# An antibody Fv against a Bacteroidota acyl carrier protein

The site's most distinctive residue is the serine of an Asp-Ser-Leu motif, where acyl carrier proteins typically carry their phosphopantetheine arm. Here it begins a largely hydrophobic helix, with an acidic patch to one side and a loop to the other. All structures, and all judgments of whether an edit helps, harms or preserves binding, are computed rather than measured.

Target: MEKQELIAKINEVLAEEFEVEIEDITPEANIKSTLMLDSLSLVDMVALIESEFGVKIKGTEVSSILTFEALYDFIYERLA

Starting design: VH: QVQLQETGGGLVQPGGSMKISCVTSGFTSSIFLFSWVRQSPGKGLEWVAEIVYLEDFETTYYAPSVKGRFTVSRDDSQNMVYLQMNNLRAEDTGIYYCAQVQGLRRAMPYWGQGTTVTVSS VL: DIVLTQTPLTLPVSPGQRATISCRASQSLYRRKSNFLNWYQQKPGQPPKLLVHAATNLASGVPARFSGSGSGTDFTLTIHPVEPEDFATYYCQQHAQSPLTFGGGTKLEIK

Folding the sequences together gives this model.
Amino acid sequence: MEKQELIAKINEVLAEEFEVEIEDITPEANIKSTLMLDSLSLVDMVALIESEFGVKIKGTEVSSILTFEALYDFIYERLA
Amino acid sequence: QVQLQETGGGLVQPGGSMKISCVTSGFTSSIFLFSWVRQSPGKGLEWVAEIVYLEDFETTYYAPSVKGRFTVSRDDSQNMVYLQMNNLRAEDTGIYYCAQVQGLRRAMPYWGQGTTVTVSS
Amino acid sequence: DIVLTQTPLTLPVSPGQRATISCRASQSLYRRKSNFLNWYQQKPGQPPKLLVHAATNLASGVPARFSGSGSGTDFTLTIHPVEPEDFATYYCQQHAQSPLTFGGGTKLEIK
């Protein structure tokens, strides 16, 4: 899967689940503020990524994934 | 395989303190949500406390009936979740279960066998 | 806090019959296209066992005679046909928001 195709899929999945406009999901945007995540919904996002893409995000890794670009790279590297 | 096991229950006098533990093993998920749920003899399930843990982020929640008296915590190095219970009352008597909350709709598919706490003179 | 009210408190049925257990929430449990409502079975001396998650999805290994339905504030667990091993207490549970809460339970008894 091409990276741009993966990015489009990630954005679609996140926009649908968290009920935000897909145009608000930009590479530079902060994930927590854009998706309005709290502690419970952050766990939901981690579970969603594991379910949709088969990529596990460990607790030690989640603190470094602050922007959508970081999330795209994280997932892409573990799928390639 | 996933396993949870509670230990540390027993008899304690009203006003006393007790610490119970939940040993966790076999988890492959990155999700770290654990709840303590209790059950008085012949009664229903009552949620007591919950700990949400992601690295650099930890939040605890308590039922009104135990807030200020109970503290939930964890020790990653020993795969342990704890419940410190202070100023115990007769109504705290029951079986205490540790349950792991699983992602998508926050169901609890994994439960320990429970440990009994008896608060009696 | 979200209050879950289960009815009936006690449900006498004979094996082979249909059992219907209701759970009503004080607020909608519908979030992000799904209901944060789960069902458990508990037999004496045992921890609760997850039966249904997200209102309608059977947990692994749960027989097809169990089903969950409903959305928003009104939910149902149905057992058809009831088997001898199904006599137990059933609880609904929500975690749409903290604190997590349980219903008061429904004891399924042999008639």

HC and LC mark the binder's heavy and light chains, each numbered sequentially rather than by an antibody scheme. Residues without a chain label are the target's. Each candidate is made from, and compared with, the working design, the best so far.

## The acidic patch and the central helix

When HC F32→E + LC R32→P is introduced, the predicted complex is weaker. HC F32 rests on G59, while LC R32 lies against F18 and forms salt bridges with E17 and D44. The candidate cannot be placed reliably, so its contacts are unknown, but removing a cation from between two carboxylates is a plausible cost.

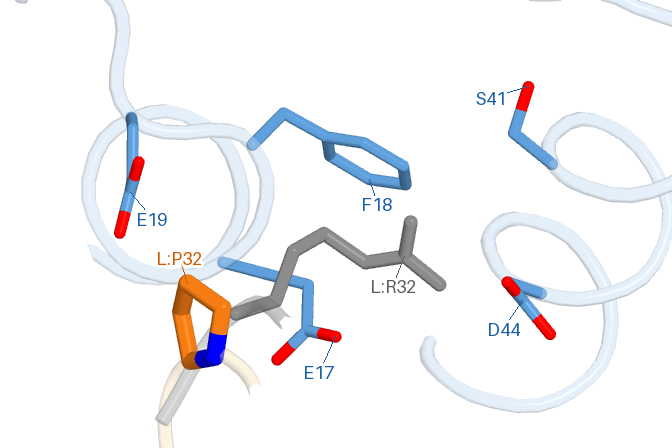
LC R32→P is shown near E17, F18 and D44, with the old side chain gray, the new one orange and target residues blue. Throughout, dashed lines are the polar contacts of just the one model drawn; the text counts only contacts that most of the models share.

The short version for HC L54→F + HC L104→W: likely worse binding. HC L54 sits against L42, and HC L104 against A47 and L48. The aromatic replacements stay hydrophobic but may be too bulky for these spots; the model finds no dependable arrangement.

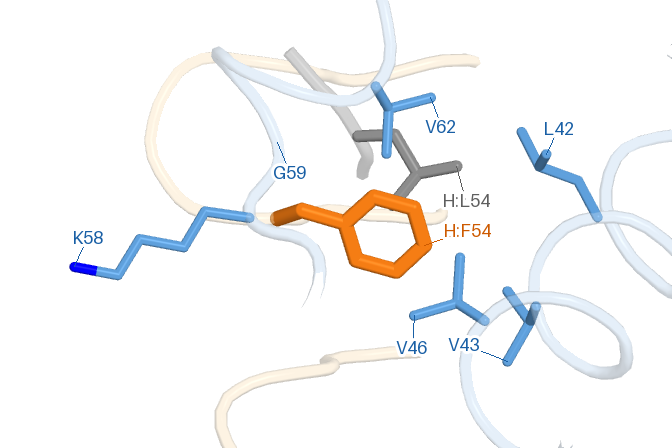
HC L54→F is shown near L42, V43 and V46.

The binder bearing HC S30→E + HC G103→F + HC L104→Y is predicted to stick less well than the working design. HC S30 hydrogen-bonds to the I57 backbone, and HC G103 grazes D44 and A47. Docking becomes uncertain, perhaps because two neighboring rings crowd the helix.

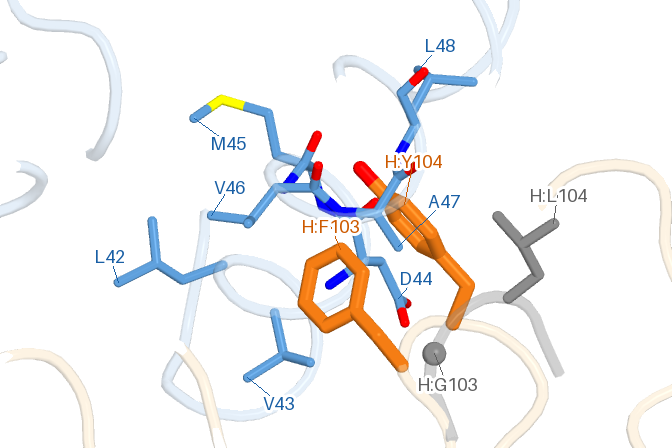
HC G103→F + HC L104→Y is overlaid on the earlier pose near D44, A47 and L48.

Following HC S30→L + HC F32→L + HC L54→I + HC L104→D, the complex shows impaired predicted binding. No clear pose emerges. Leucine lacks the hydroxyl of HC S30, and aspartate brings charge to the nonpolar A47 and L48, but the four effects cannot be separated.

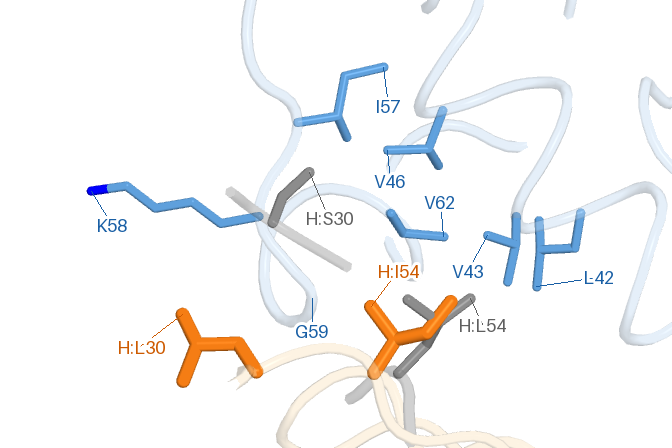
HC S30→L + HC L54→I is shown near L42, V43 and I57.

For HC L33→T + HC D56→E, the computed verdict is neutral, so the working design stays. HC L33 covers L40 and V43, whereas threonine only brushes V43. HC E56 loses the aspartate's faint contact with S63. Neither original contact seems essential.

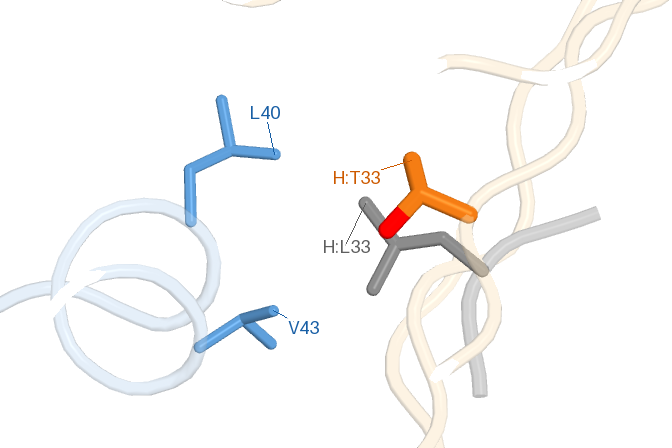
HC L33→T is shown beside L40 and V43.

With HC L54→I + LC K33→R, predicted affinity rises, and this becomes the working design. HC I54 keeps L42 and adds V43 and V62, while HC E55 also reaches L42. LC R33 lies against E16, where the lysine only skimmed E19. Broader hydrophobic contact and a guanidinium at the acidic patch could both contribute. HC L54→I also belonged to the weaker four-edit candidate, so a group's result need not describe each member.

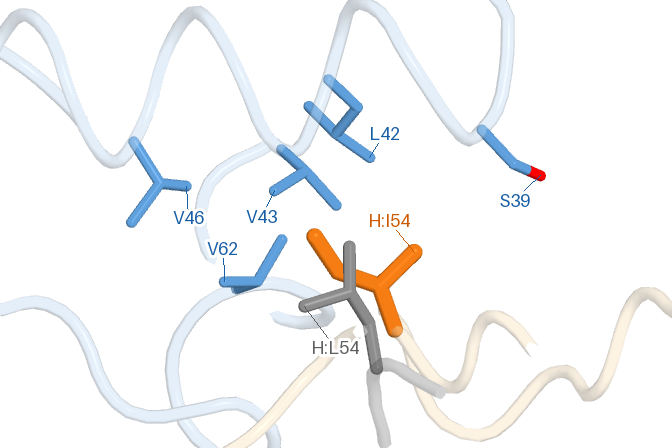
HC L54→I is shown near L42, V43 and V62.

## Charged contacts on either side of the helix

When HC S30→N + HC E55→D + LC F36→T is introduced, the modelled complex is weaker and its geometry unresolved. In the working design, HC E55 forms a salt bridge with K32 and touches L42, V62 and S63; the other two positions make only marginal contact. Aspartate keeps the charge but may lack the reach.

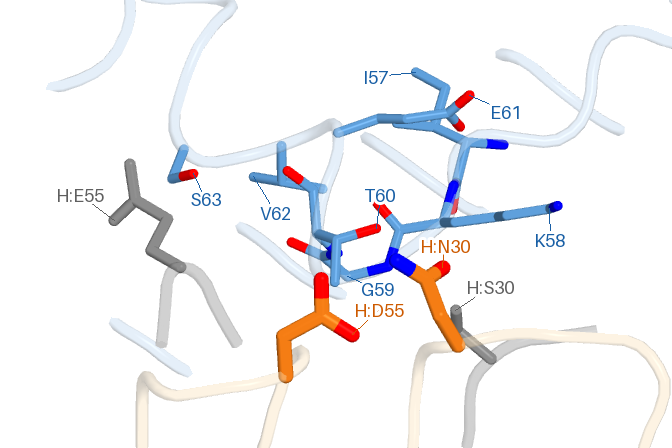
HC S30→N + HC E55→D is overlaid on the earlier pose near K58, G59, V62 and S63.

The short version for HC I54→V + HC L104→V + LC R32→N: likely much worse binding. The valines shorten side chains that meet L42, V43, V62 and A47, and asparagine cannot replace the salt bridges to E17 and D44. Either kind of loss might explain why no convincing complex forms.

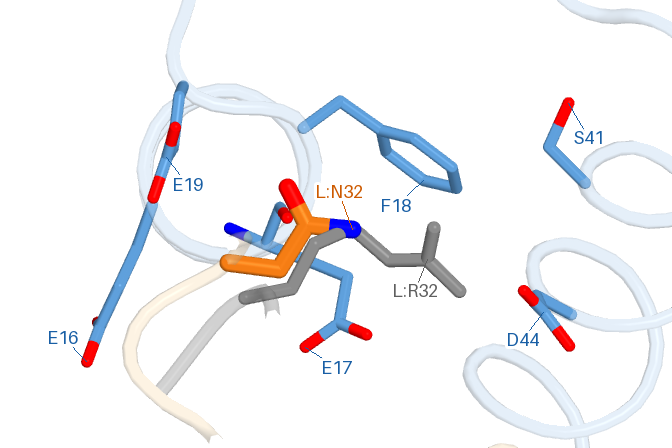
LC R32→N is shown near E17, F18 and D44.

The binder bearing HC S29→E + HC E55→Y + HC R105→H + LC R32→Y is expected to hold the target less well. HC S29 has no stable contact, but the other three all form salt bridges: HC E55 with K32, HC R105 with E17, and LC R32 with E17 and D44. Largely neutral replacements probably forfeit these, though the new placement is unreliable.

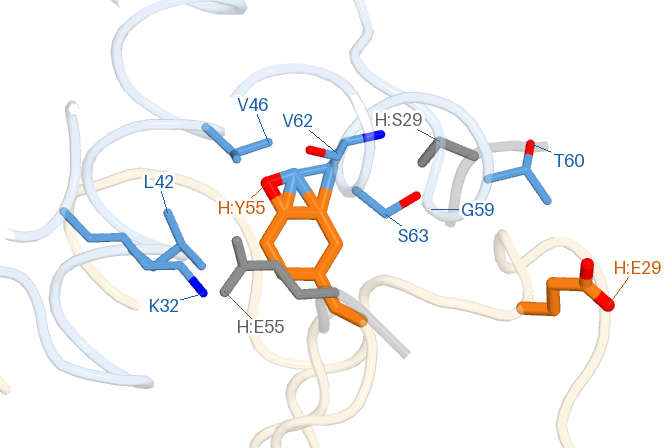
HC S29→E + HC E55→Y is shown near K32, L42, V62 and S63.

Following HC G103→W + HC R106→K, predicted binding is severely impaired, with no trustworthy pose. Tryptophan may not fit where glycine approaches D44 and A47. Lysine preserves the charge of HC R106, but may not reproduce how it both covers L40 and pairs with D44.

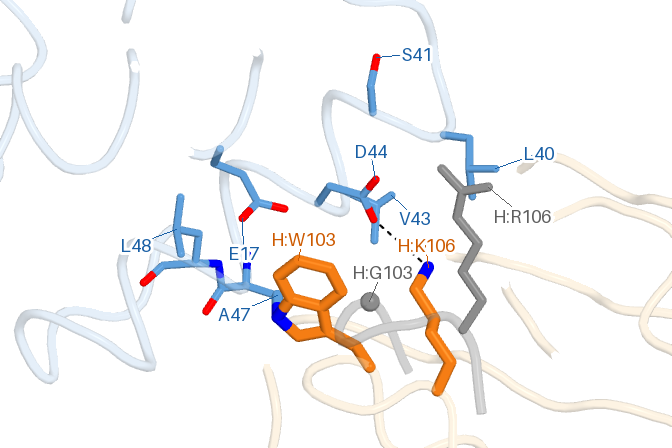
HC G103→W + HC R106→K is shown near L40, D44 and A47.

For HC S30→Y + HC E55→T + HC R105→Y + LC R32→Y, the computed verdict is a loss. The same three salt-bridging residues go, including both arginines facing E17, and the binder's position is again uncertain. Tyrosine can hydrogen-bond, but offers no positive charge.

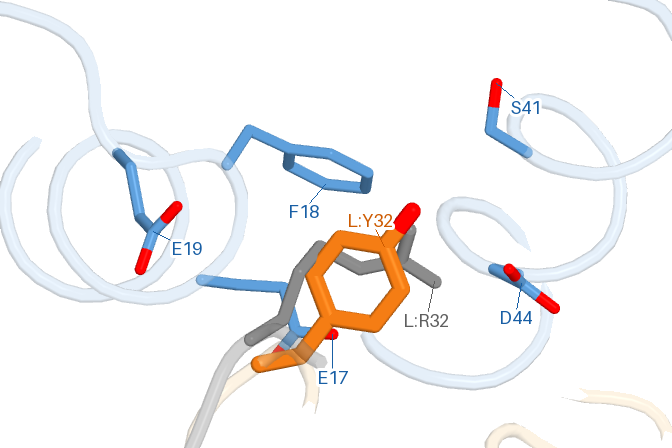
LC R32→Y is overlaid on the earlier pose near E17, F18 and D44.

## The helix face and the G59 loop

With HC L33→I + HC G103→P, predicted affinity rises, and both edits are carried forward. HC P103 settles against A47, which glycine merely grazed, while HC I33 touches L40 more lightly than leucine did. Elsewhere, HC I31 and HC I54 gain V46, and HC V52 gains V43. HC F32 leaves G59, HC I54 leaves L42, and HC E55 leaves K32. The interface appears to reseat on the helix, perhaps helped by a compact proline stiffening CDR-H3.

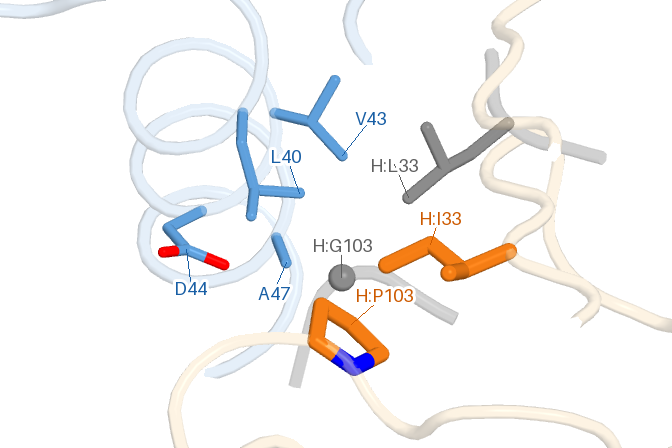
HC L33→I + HC G103→P is shown near L40, V43 and A47.

When HC I31→L + HC E55→H + HC D56→S + HC P103→L is introduced, the predicted complex is much weaker. The edits disturb HC I31 on V46 and A47, HC P103 on A47, and HC E55, which now lies along K58 and hydrogen-bonds to the G59 backbone. HC D56 is peripheral. Altered shape against the helix may matter, but there is no reliable structure to check.

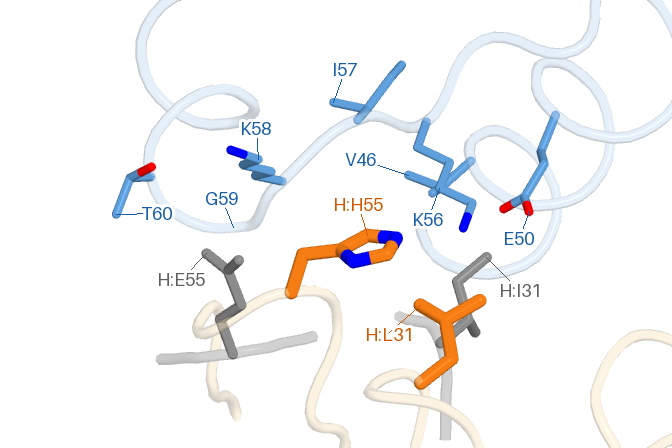
HC I31→L + HC E55→H is shown near V46, K58 and G59.

The short version for HC I31→V + HC D56→G + HC Q102→L + LC S98→I: likely better binding, and a new working design. HC V31 adds V43 to V46 and A47, and LC I98 reaches L40, which serine did not. HC G56 remains marginal and HC L102 makes no lasting contact. HC S30 gains K56, HC E55 makes a backbone-to-backbone hydrogen bond with G59, and HC R106 bonds to the L40 backbone. Fuller coverage of the helix is a reasonable explanation.

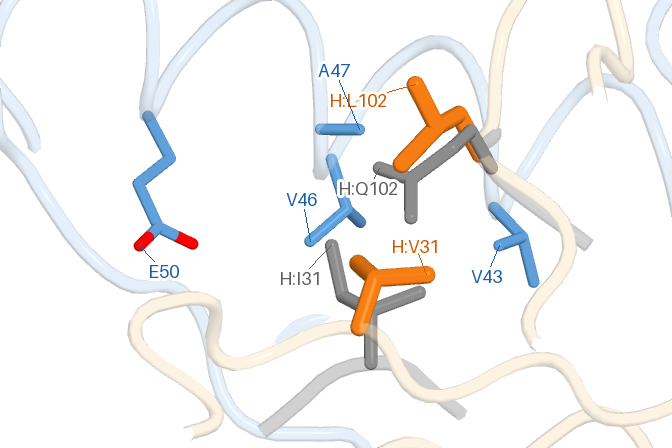
HC I31→V + HC Q102→L is shown near V43, V46 and A47.

The binder bearing HC F34→V + HC I54→L + HC F57→L is predicted to stick better, and replaces the working design. The restored HC L54 keeps V46, K58 and G59 but loses V43. HC L57 only brushes L42 and G59, where phenylalanine rested on V43 and G59, and HC position 34 stays off the target. HC S30 loses K56, while framework HC Y61 gains a hydrogen bond to S39, the motif serine. That bond may help, but the thinner packing leaves the gain poorly explained.

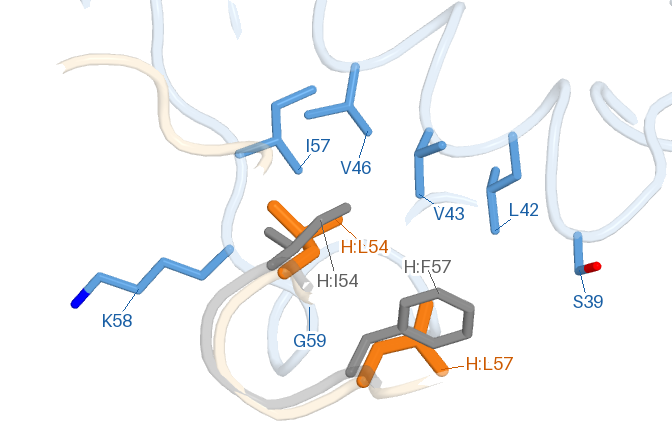
HC I54→L + HC F57→L is shown near V43, V46, K58 and G59.

## The light chain and the acidic rim

Following HC A107→Y + LC R31→D + LC N35→S + LC N57→T, the complex shows improved predicted binding, and all four edits are kept. None of the new residues steadily contacts the target, and LC R31 had only skimmed E19, so the effect is probably indirect. LC Y30 gains a hydrogen bond to E19 as the LC R32 backbone loses one. HC R106 trades its bond to L40 for packing, HC S30 regains K56, and HC V31 loses A47.

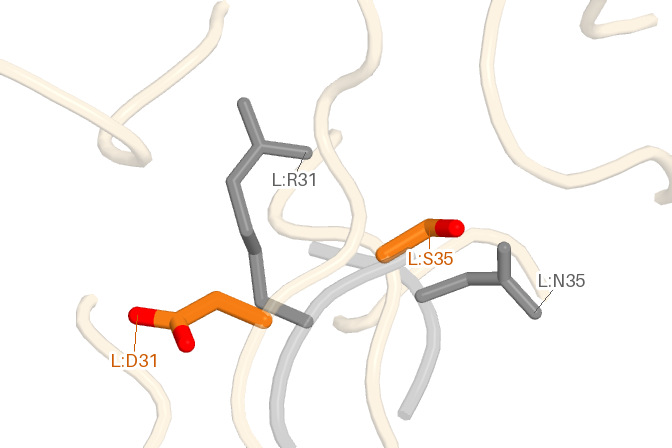
LC R31→D + LC N35→S is shown with no target residue close enough to draw.

For HC L54→R + HC R106→V + LC R33→K, the computed verdict is a large loss. Arginine brings positive charge near V46 and K58, valine cannot pair with D44, and lysine may not match the salt bridges LC R33 now makes with E16 and E17. With the pose undetermined, all three remain suspects.

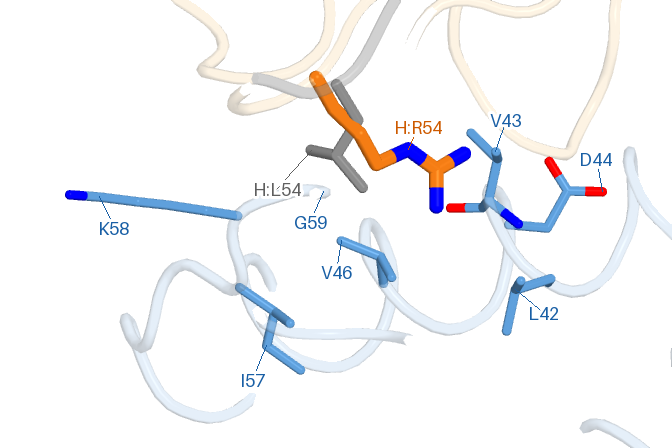
HC L54→R is overlaid on the earlier pose near V46, K58 and G59.

## What the target asks of a binder

The best design is the one completed by HC A107→Y + LC R31→D + LC N35→S + LC N57→T. It is predicted to bind far better than the start, with a confidently modelled interface.

Final design: VH: QVQLQETGGGLVQPGGSMKISCVTSGFTSSVFIVSWVRQSPGKGLEWVAEIVYLEGLETTYYAPSVKGRFTVSRDDSQNMVYLQMNNLRAEDTGIYYCAQVLPLRRYMPYWGQGTTVTVSS VL: DIVLTQTPLTLPVSPGQRATISCRASQSLYDRRSSFLNWYQQKPGQPPKLLVHAATTLASGVPARFSGSGSGTDFTLTIHPVEPEDFATYYCQQHAQIPLTFGGGTKLEIK

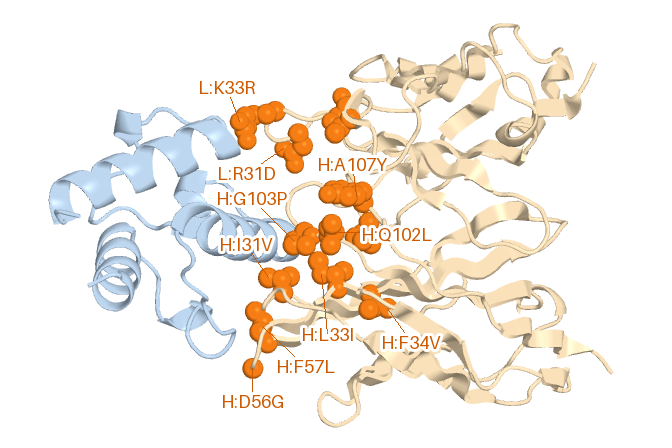
The final complex shows the target in pale blue, the binder in pale orange and side chains that differ from the start as orange spheres.

The predictions favor arginines facing the acidic residues: HC R105 at E17, HC R106 at D44, LC R32 at both, and LC R33 at E16 and E17. On the helix they favor modest aliphatic side chains: LC I98 on L40, HC V31 and HC V52 on V43, leucine or isoleucine at HC position 54 on V46, HC P103 on A47, and HC L104 on L48. Hydroxyls secure the edges, with HC Y61 bonding to S39, HC S30 to E50 and LC Y30 to E19, while HC E55 lies along K58 and pairs its backbone with G59 and T60.

The predictions disfavor replacing those arginines, even with lysine, putting large aromatics at HC positions 54, 103 or 104, placing charge on the helix's nonpolar patches, and changing HC S30, HC E55 or HC L104. Every candidate combines several edits, so these preferences are inferred from patterns rather than established for any single position.